Q: The target is a HalOD1 output domain-containing protein from Halosimplex.

Target sequence: MPPDEPYTRQIRSDESPSIGVVRTIAALKNTPSHEIDPLSKSIDPDALDQLVAHGDGASVEFEYEGLSVTVDGRTVTVRGAVEE

Starting minibinder: PREIRVPLGDGVEIVLRFDEDDEDSVESFERALLVVVAYFIDDFRRNRTPETRRRFRRFARLVSELAEIFNNDSFRRAARILRRVEDDYGLDD

Predicted structure:
């Protein structure tokens, strides 16, 4: 029974946002980062990185690894599974 | 404060937020919008389906409207670029 509460994590200042998202999902799933799907299957990582670098007024919402992911500034919020 | 949602396809959505009375907020919004413009151009060149054409056209209209509302030269230039790309690649309107 996965919890419905959002899981929130900060992207570190020394990592790209795309890597930060992957690490957040990997941590949530207790799975090594190299064993989950590449982010590029769900969203263009370069576009995500550029938006975070230049867009304080934007957030990105997408599905990744069956989870709802929101990136707002350098904050990653993950919500429970999309319908299974 | 205002919120604009821009779908990119496949369940991906950009949410742009701004407060037209806060100059820093408008500046951040402008930068984010231009990144999204670049993304739409690249995506449309690579993936031309009826759905991507509709999203591209809708986004181009949005940028044109924002240029008028804010009287913003950067948004005008972006709108012209988007229209030119639409004309070059999107012949079935």
């Amino acid at each position: 029974m996965p919890p419905d509460e959002p899981y929130t994590r900060q992207i570190r200042s020394d990592e790209s946002p795309s890597i930060g998202v992957v690490r957040t999902i990997a941590a949530l799933k207790n799975t090594p980062s190299h064993e989950i799907d590449p982010l590029s299957k769900s969203i263009d990582p370069d576009a995500l990185d550029q938006l975070v670098a230049h867009g304080d007024g934007a957030s990105v919402e997408f599905e990744y690894e069956g989870l709802s992911v929101t990136v707002d500034g350098r904050t990653v919020t993950v919500r429970g599974a999309v319908e299974e | 404060p205002r919120e604009i949602r821009v779908p990119l396809g496949d369940g991906v959505e950009i949410v742009l937020r701004f407060d037209e009375d806060d100059e820093d907020s408008v500046e951040s919004f402008e930068r984010a919008l231009l990144v999204v413009v670049a993304y739409f151009i690249d995506d449309f060149r690579r993936n031309r389906t009826p759905e991507t054409r509709r999203r591209f056209r809708r986004f181009a209209r949005l940028v044109s409207e924002l240029a008028e509302i804010f009287n913003n030269d950067s948004f005008r230039r972006a709108a012209r670029i988007l229209r030119r790309v639409e004309d070059d690649y999107g012949l079935d309107d």

A: Every structure, gain, loss and neutral result described here is computed, not measured.

Q: What do the binder mutations I14F and L16I do?

A: They are predicted to be harmful. In the binder's second strand, I14 rests against target L51 and L16 against target A58. The variant has no reliable placement, perhaps because a larger ring or a differently branched side chain fits poorly there.

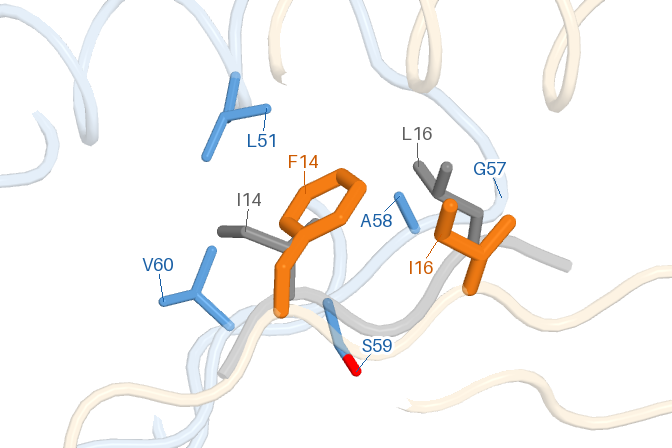
I14F and L16I near target L51 and A58, with old side chains gray, new ones orange and target residues blue. Here and below, any dashes link polar atoms that lie close in one sampled model; only those that persist from model to model count as bonds in the text.

Q: What about I14Y with S28T?

A: Predicted binding is reduced, and the complex is uncertain. Tyrosine puts a large, polar-tipped ring where I14 meets target L51, which may be a poor match. S28, in the binder's first helix, only grazes the target's H54–G57 loop, but its mutation could also contribute.

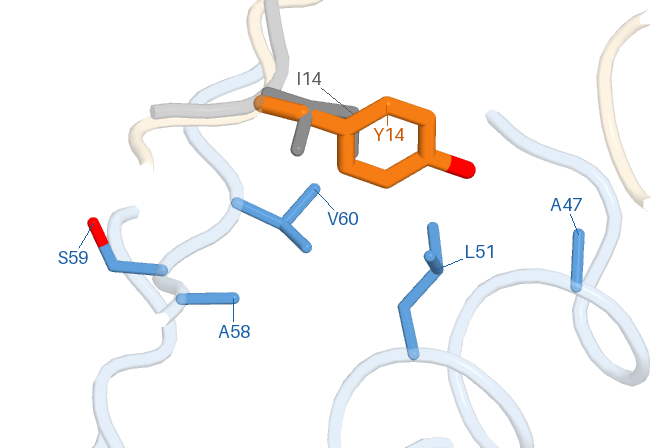
I14Y near target A47, L51 and V60.

Q: And R5N with G11I?

A: The calculation strongly disfavors them. Asparagine lacks the charge behind the salt bridge from first-strand R5 to target E61, while isoleucine may strain the binder loop where flexible G11 sits. With no dependable complex, either explanation is tentative.

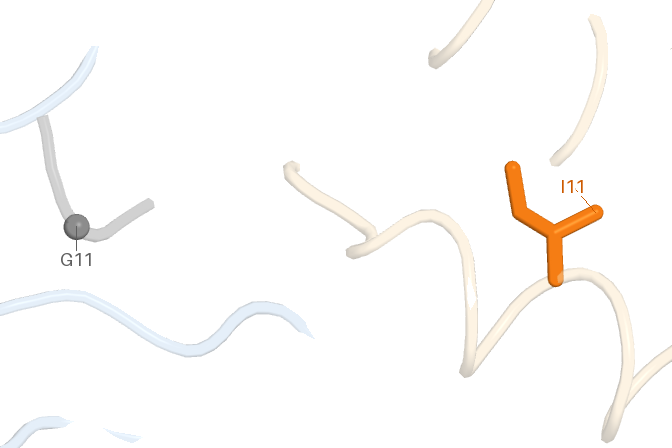
G11I, with the variant laid onto the earlier design's pose.

Q: How do R17Y and S28L fare?

A: They are expected to hurt badly. Binder R17 pairs its backbone with target G57, hydrogen-bonds to S59 and forms a salt bridge with D72. Tyrosine cannot supply that charge, and leucine at 28 brings grease to a polar loop. No convincing arrangement emerges.

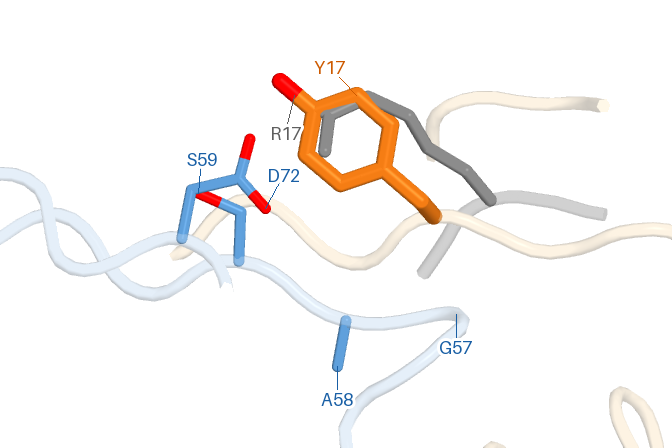
R17Y near target G57, S59 and D72.

Q: What happens with L16M and R46L?

A: Predicted binding is essentially unchanged, so the starting sequence remains the working design. Flexible M16 still meets target A58, while helix position 46 loses a faint contact with target D44. New contacts elsewhere, including a salt bridge from binder R31 to target D56, bring no net gain.

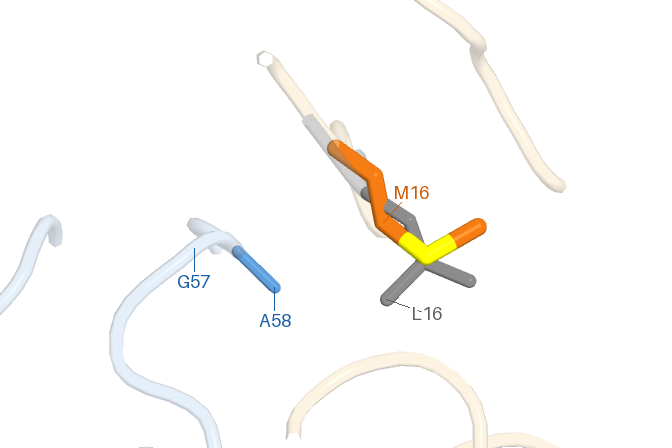
L16M beside target G57 and A58.

Q: And E13D with A32D?

A: This variant is predicted to bind worse and has no clear placement. Binder E13 pairs its backbone with target E61 despite their like charges, and aspartate keeps that charge. At helix position 32, an acid may be unwelcome near the target's hydrophobic L51.

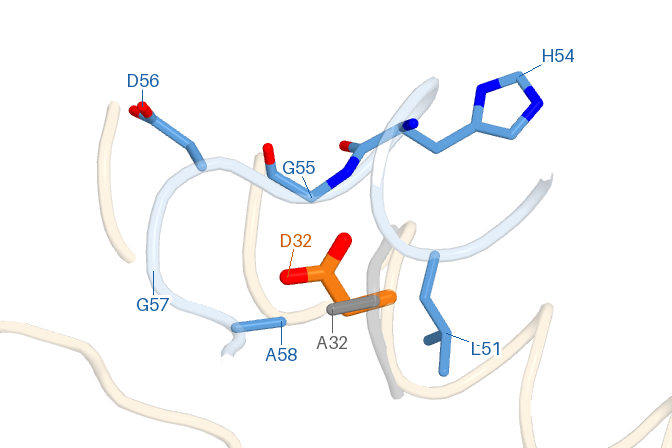
A32D near target L51, H54 and D56.

Q: What does A32F do alone?

A: It is disfavored by the calculation. The small alanine lightly touches target L51, H54, G55 and A58. A ring may be hard to accommodate in this design, though the complex is too uncertain to show why.

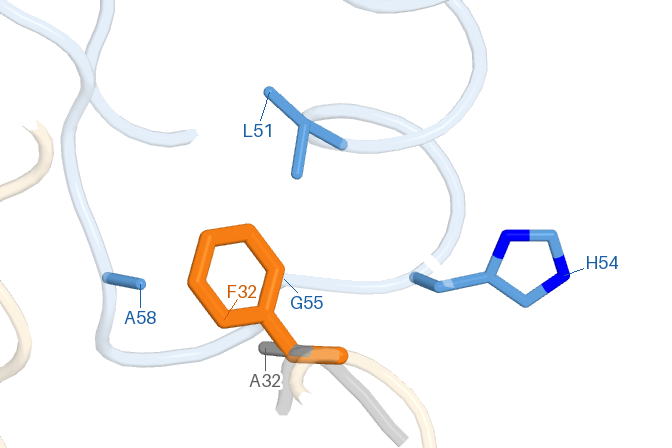
A32F near target L51, H54, G55 and A58.

Q: And L16V alone?

A: It is expected to hurt, and the binder is no longer reliably placed. Since leucine and methionine both reach target A58, valine may be too short or branch too near the backbone. Isoleucine shares that branching.

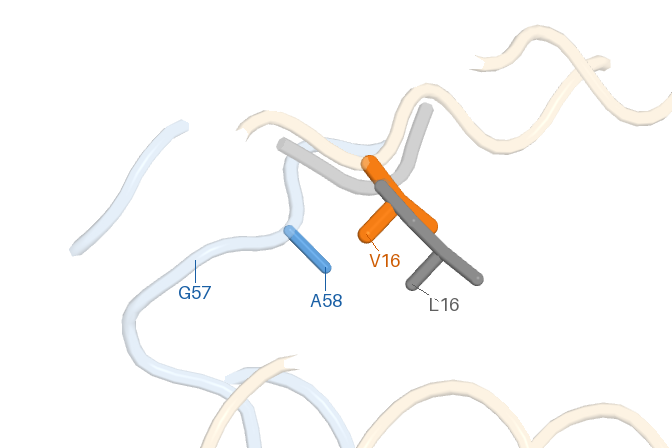
L16V beside target G57 and A58.

Q: What comes of E13H and R31K?

A: They are predicted to be harmless, but are not kept. H13 preserves the backbone pairing with target E61 and removes the like charge. On the helix, R31 brushes target H54 and D56, whereas K31 brushes only H54.

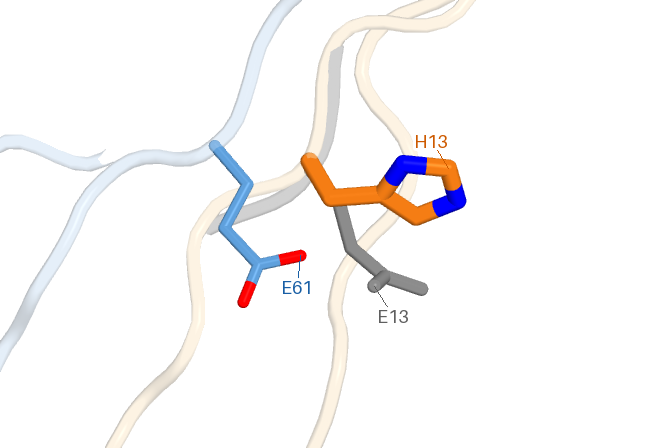
E13H beside target E61.

Q: How about L33M with T49S?

A: Predicted binding stays about the same, and so does the working design. Neither helix position 33 nor loop position 49 makes lasting contact with the target, before or after mutation.

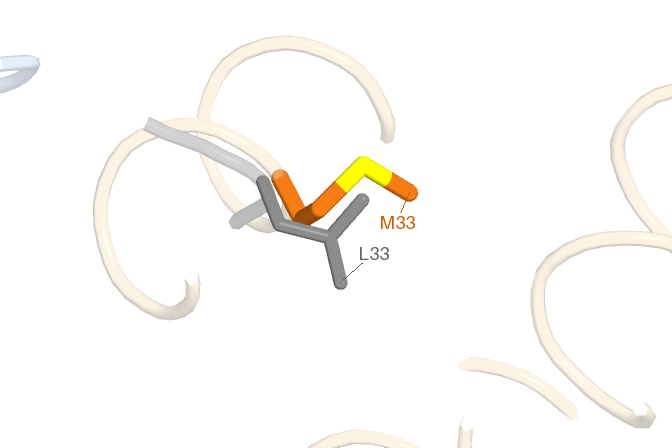
L33M, with no target residue close enough to draw.

Q: What about V12F and E13Y?

A: The variant is predicted to bind far worse. Binder V12 nestles against target I43 and F62, next to the backbone pairing at 13. Two adjacent rings may crowd this strand, but there is no trustworthy complex to confirm it.

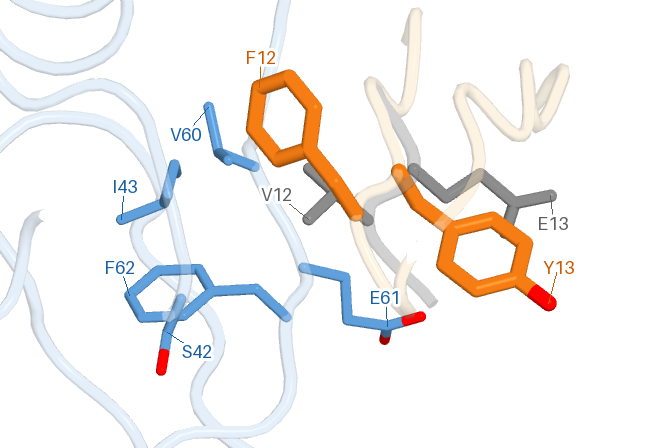
V12F and E13Y near target I43, E61 and F62.

Q: And R5Y with R46M?

A: These are predicted to be harmful, leaving the placement unresolved. Losing R46 is tolerated in the L16M trial, so the likelier cause is that tyrosine cannot replace R5's salt bridge to target E61.

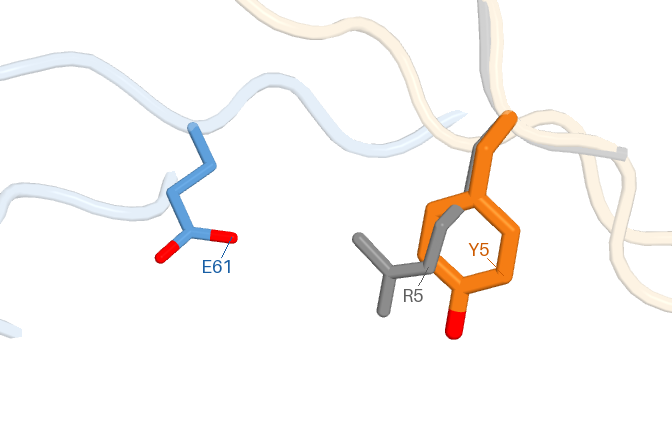
R5Y beside target E61.

Q: What do V15I and V36K do?

A: Predicted binding is sharply reduced, with no clear bound arrangement. Binder V15 pairs with the backbone of target S59 and leans on E61, while helix residue V36 skims target L51. Extra bulk at 15 or a charge near that leucine could be responsible.

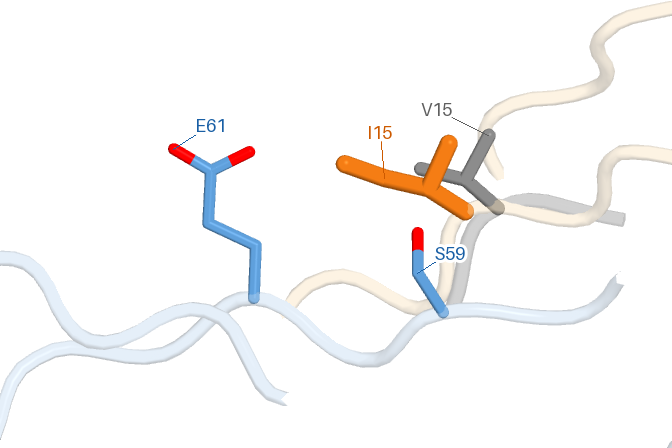
V15I near target S59 and E61.

Q: And S28D with V36A?

A: The calculation disfavors the pair and cannot place it reliably. Aspartate at 28 might repel target D56, and alanine at 36 offers less hydrophobic surface near target L51. The working design is still the starting sequence.

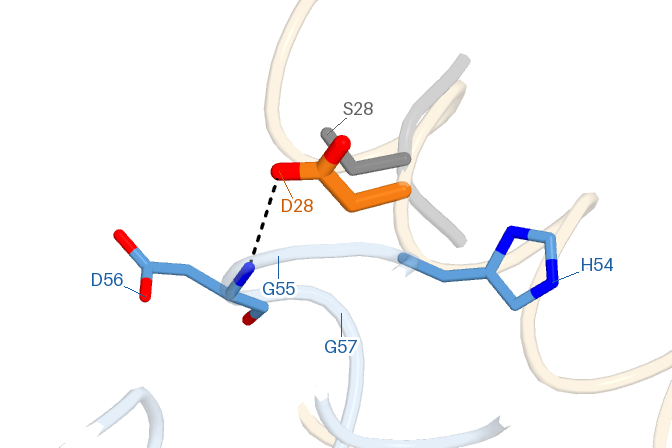
S28D beside the target loop from H54 to G57.

Q: How do V15T and S28R fare?

A: They are expected to help, and both enter the working design. T15 keeps the backbone bond to target S59 but stops leaning on E61. R28 lies against target D56, which serine only grazes, so its length and positive charge may suit this loop. Binder V35 gains contact with target H54, while R5 loses its salt bridge. Neither mutation can be credited alone.

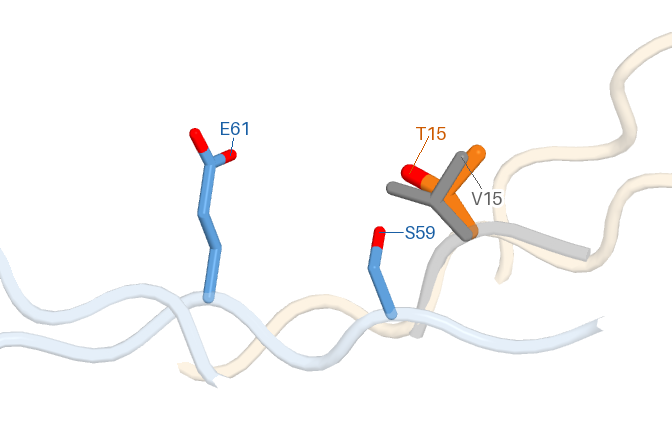
V15T near target S59 and E61.

Q: From there, what about T15S and R31T?

A: Predicted binding is reduced, so neither is kept. S15 still pairs with target S59, and T31, like R31 in the working design, touches target H54. Binder V35 loses its contact with H54, but the contacts at the mutated sites do not explain the drop.

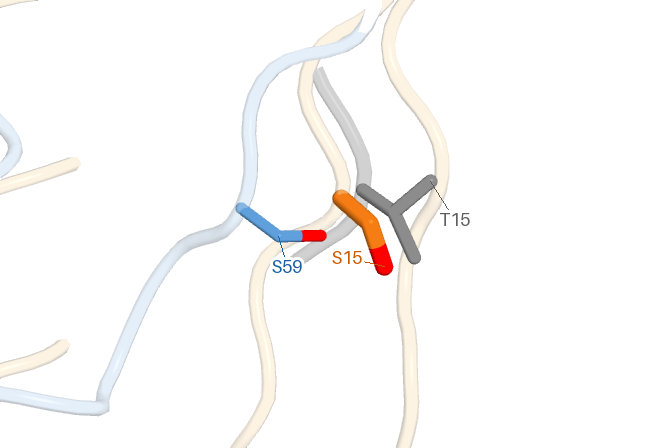
T15S beside target S59.

Q: What happens when A32F comes with F40M?

A: The pair is favored by the calculation and carried forward. Where alanine makes only glancing contact, F32 settles against target L51 and the stretch from H54 to A58. Binder R28 gains a hydrogen bond to the backbone of target D56, while V35 leaves H54. Position 40 has no steady target contact either way. Since A32F alone is disfavored in the starting design, its effect seems to depend on T15, R28, M40 or some combination.

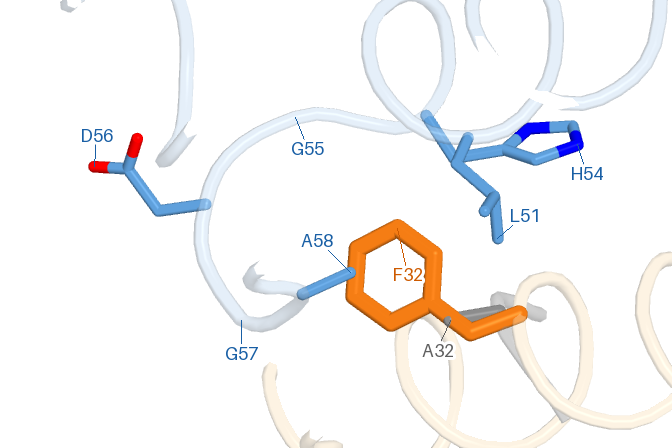
A32F near target L51 and H54 through A58.

Q: And E13R with R31I?

A: This variant is predicted to bind better and becomes the working design. R13 keeps the backbone pairing with target E61 and now carries the opposite charge, while I31 keeps the contact with target H54. Binder R28 also meets target G55, and Y39 meets target I43. Charge attraction is a plausible reason, though I31 may share the credit.

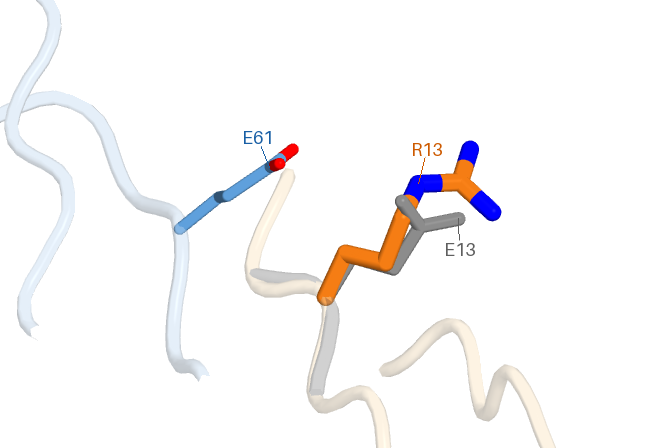
E13R beside target E61.

Q: What does F18Y do?

A: Predicted binding is improved, and the mutation is kept. It adds a hydroxyl in the second strand, but neither ring steadily touches the target, so the contacts leave the gain unexplained.

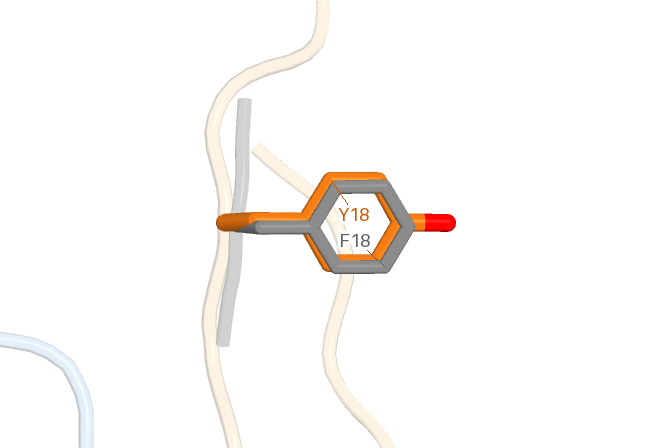
F18Y, with no target residue close enough to draw.

Q: Which design is best overall?

A: The one carrying E13R, V15T, F18Y, S28R, R31I, A32F and F40M. It is predicted to bind far better than the start, with a confidently modelled interface.

Its sequence: PREIRVPLGDGVRITLRYDEDDEDSVERFEIFLLVVVAYMIDDFRRNRTPETRRRFRRFARLVSELAEIFNNDSFRRAARILRRVEDDYGLDD

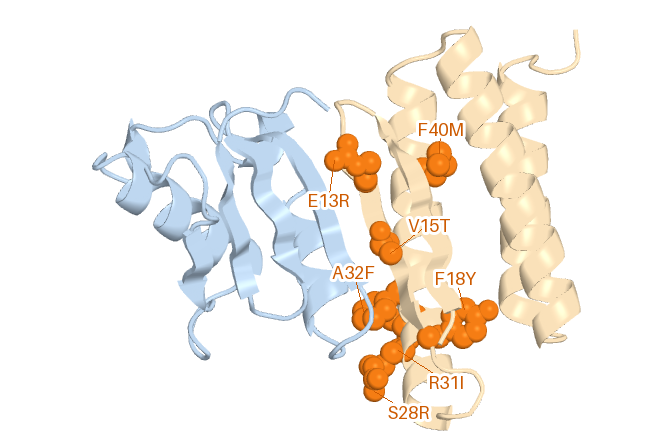
The final complex, with the target pale blue, the binder pale orange and side chains that differ from the start as orange spheres.

Q: What does this target want from a binder?

A: The predictions favor a strand whose backbone pairs with target E61, S59 and G57 through binder positions 13, 15 and 17. Arginines at 13 and 17 form salt bridges with target E61 and D72, and threonine suits 15. Between them, moderately sized hydrophobic side chains are favored: V12 against target I43, I14 against L51 and V60, and leucine or methionine at 16 against A58.

They also favor a helix alongside, with R28 reaching target G55 and D56, I31 on H54, V35 on A47, Q50 and L51, and Y39 on I43, D44 and A47. Phenylalanine at 32 can cover target L51 and the adjoining loop, but is favored only in the company of other mutations.

The predictions argue against rings at 12 or 14, valine at 16, replacing R17, acids at 28 or 32, and lysine or alanine at 36. Replacing R5 is also disfavored while it bridges to target E61. Most of these warnings come from paired mutations, so each is a lead to test on its own.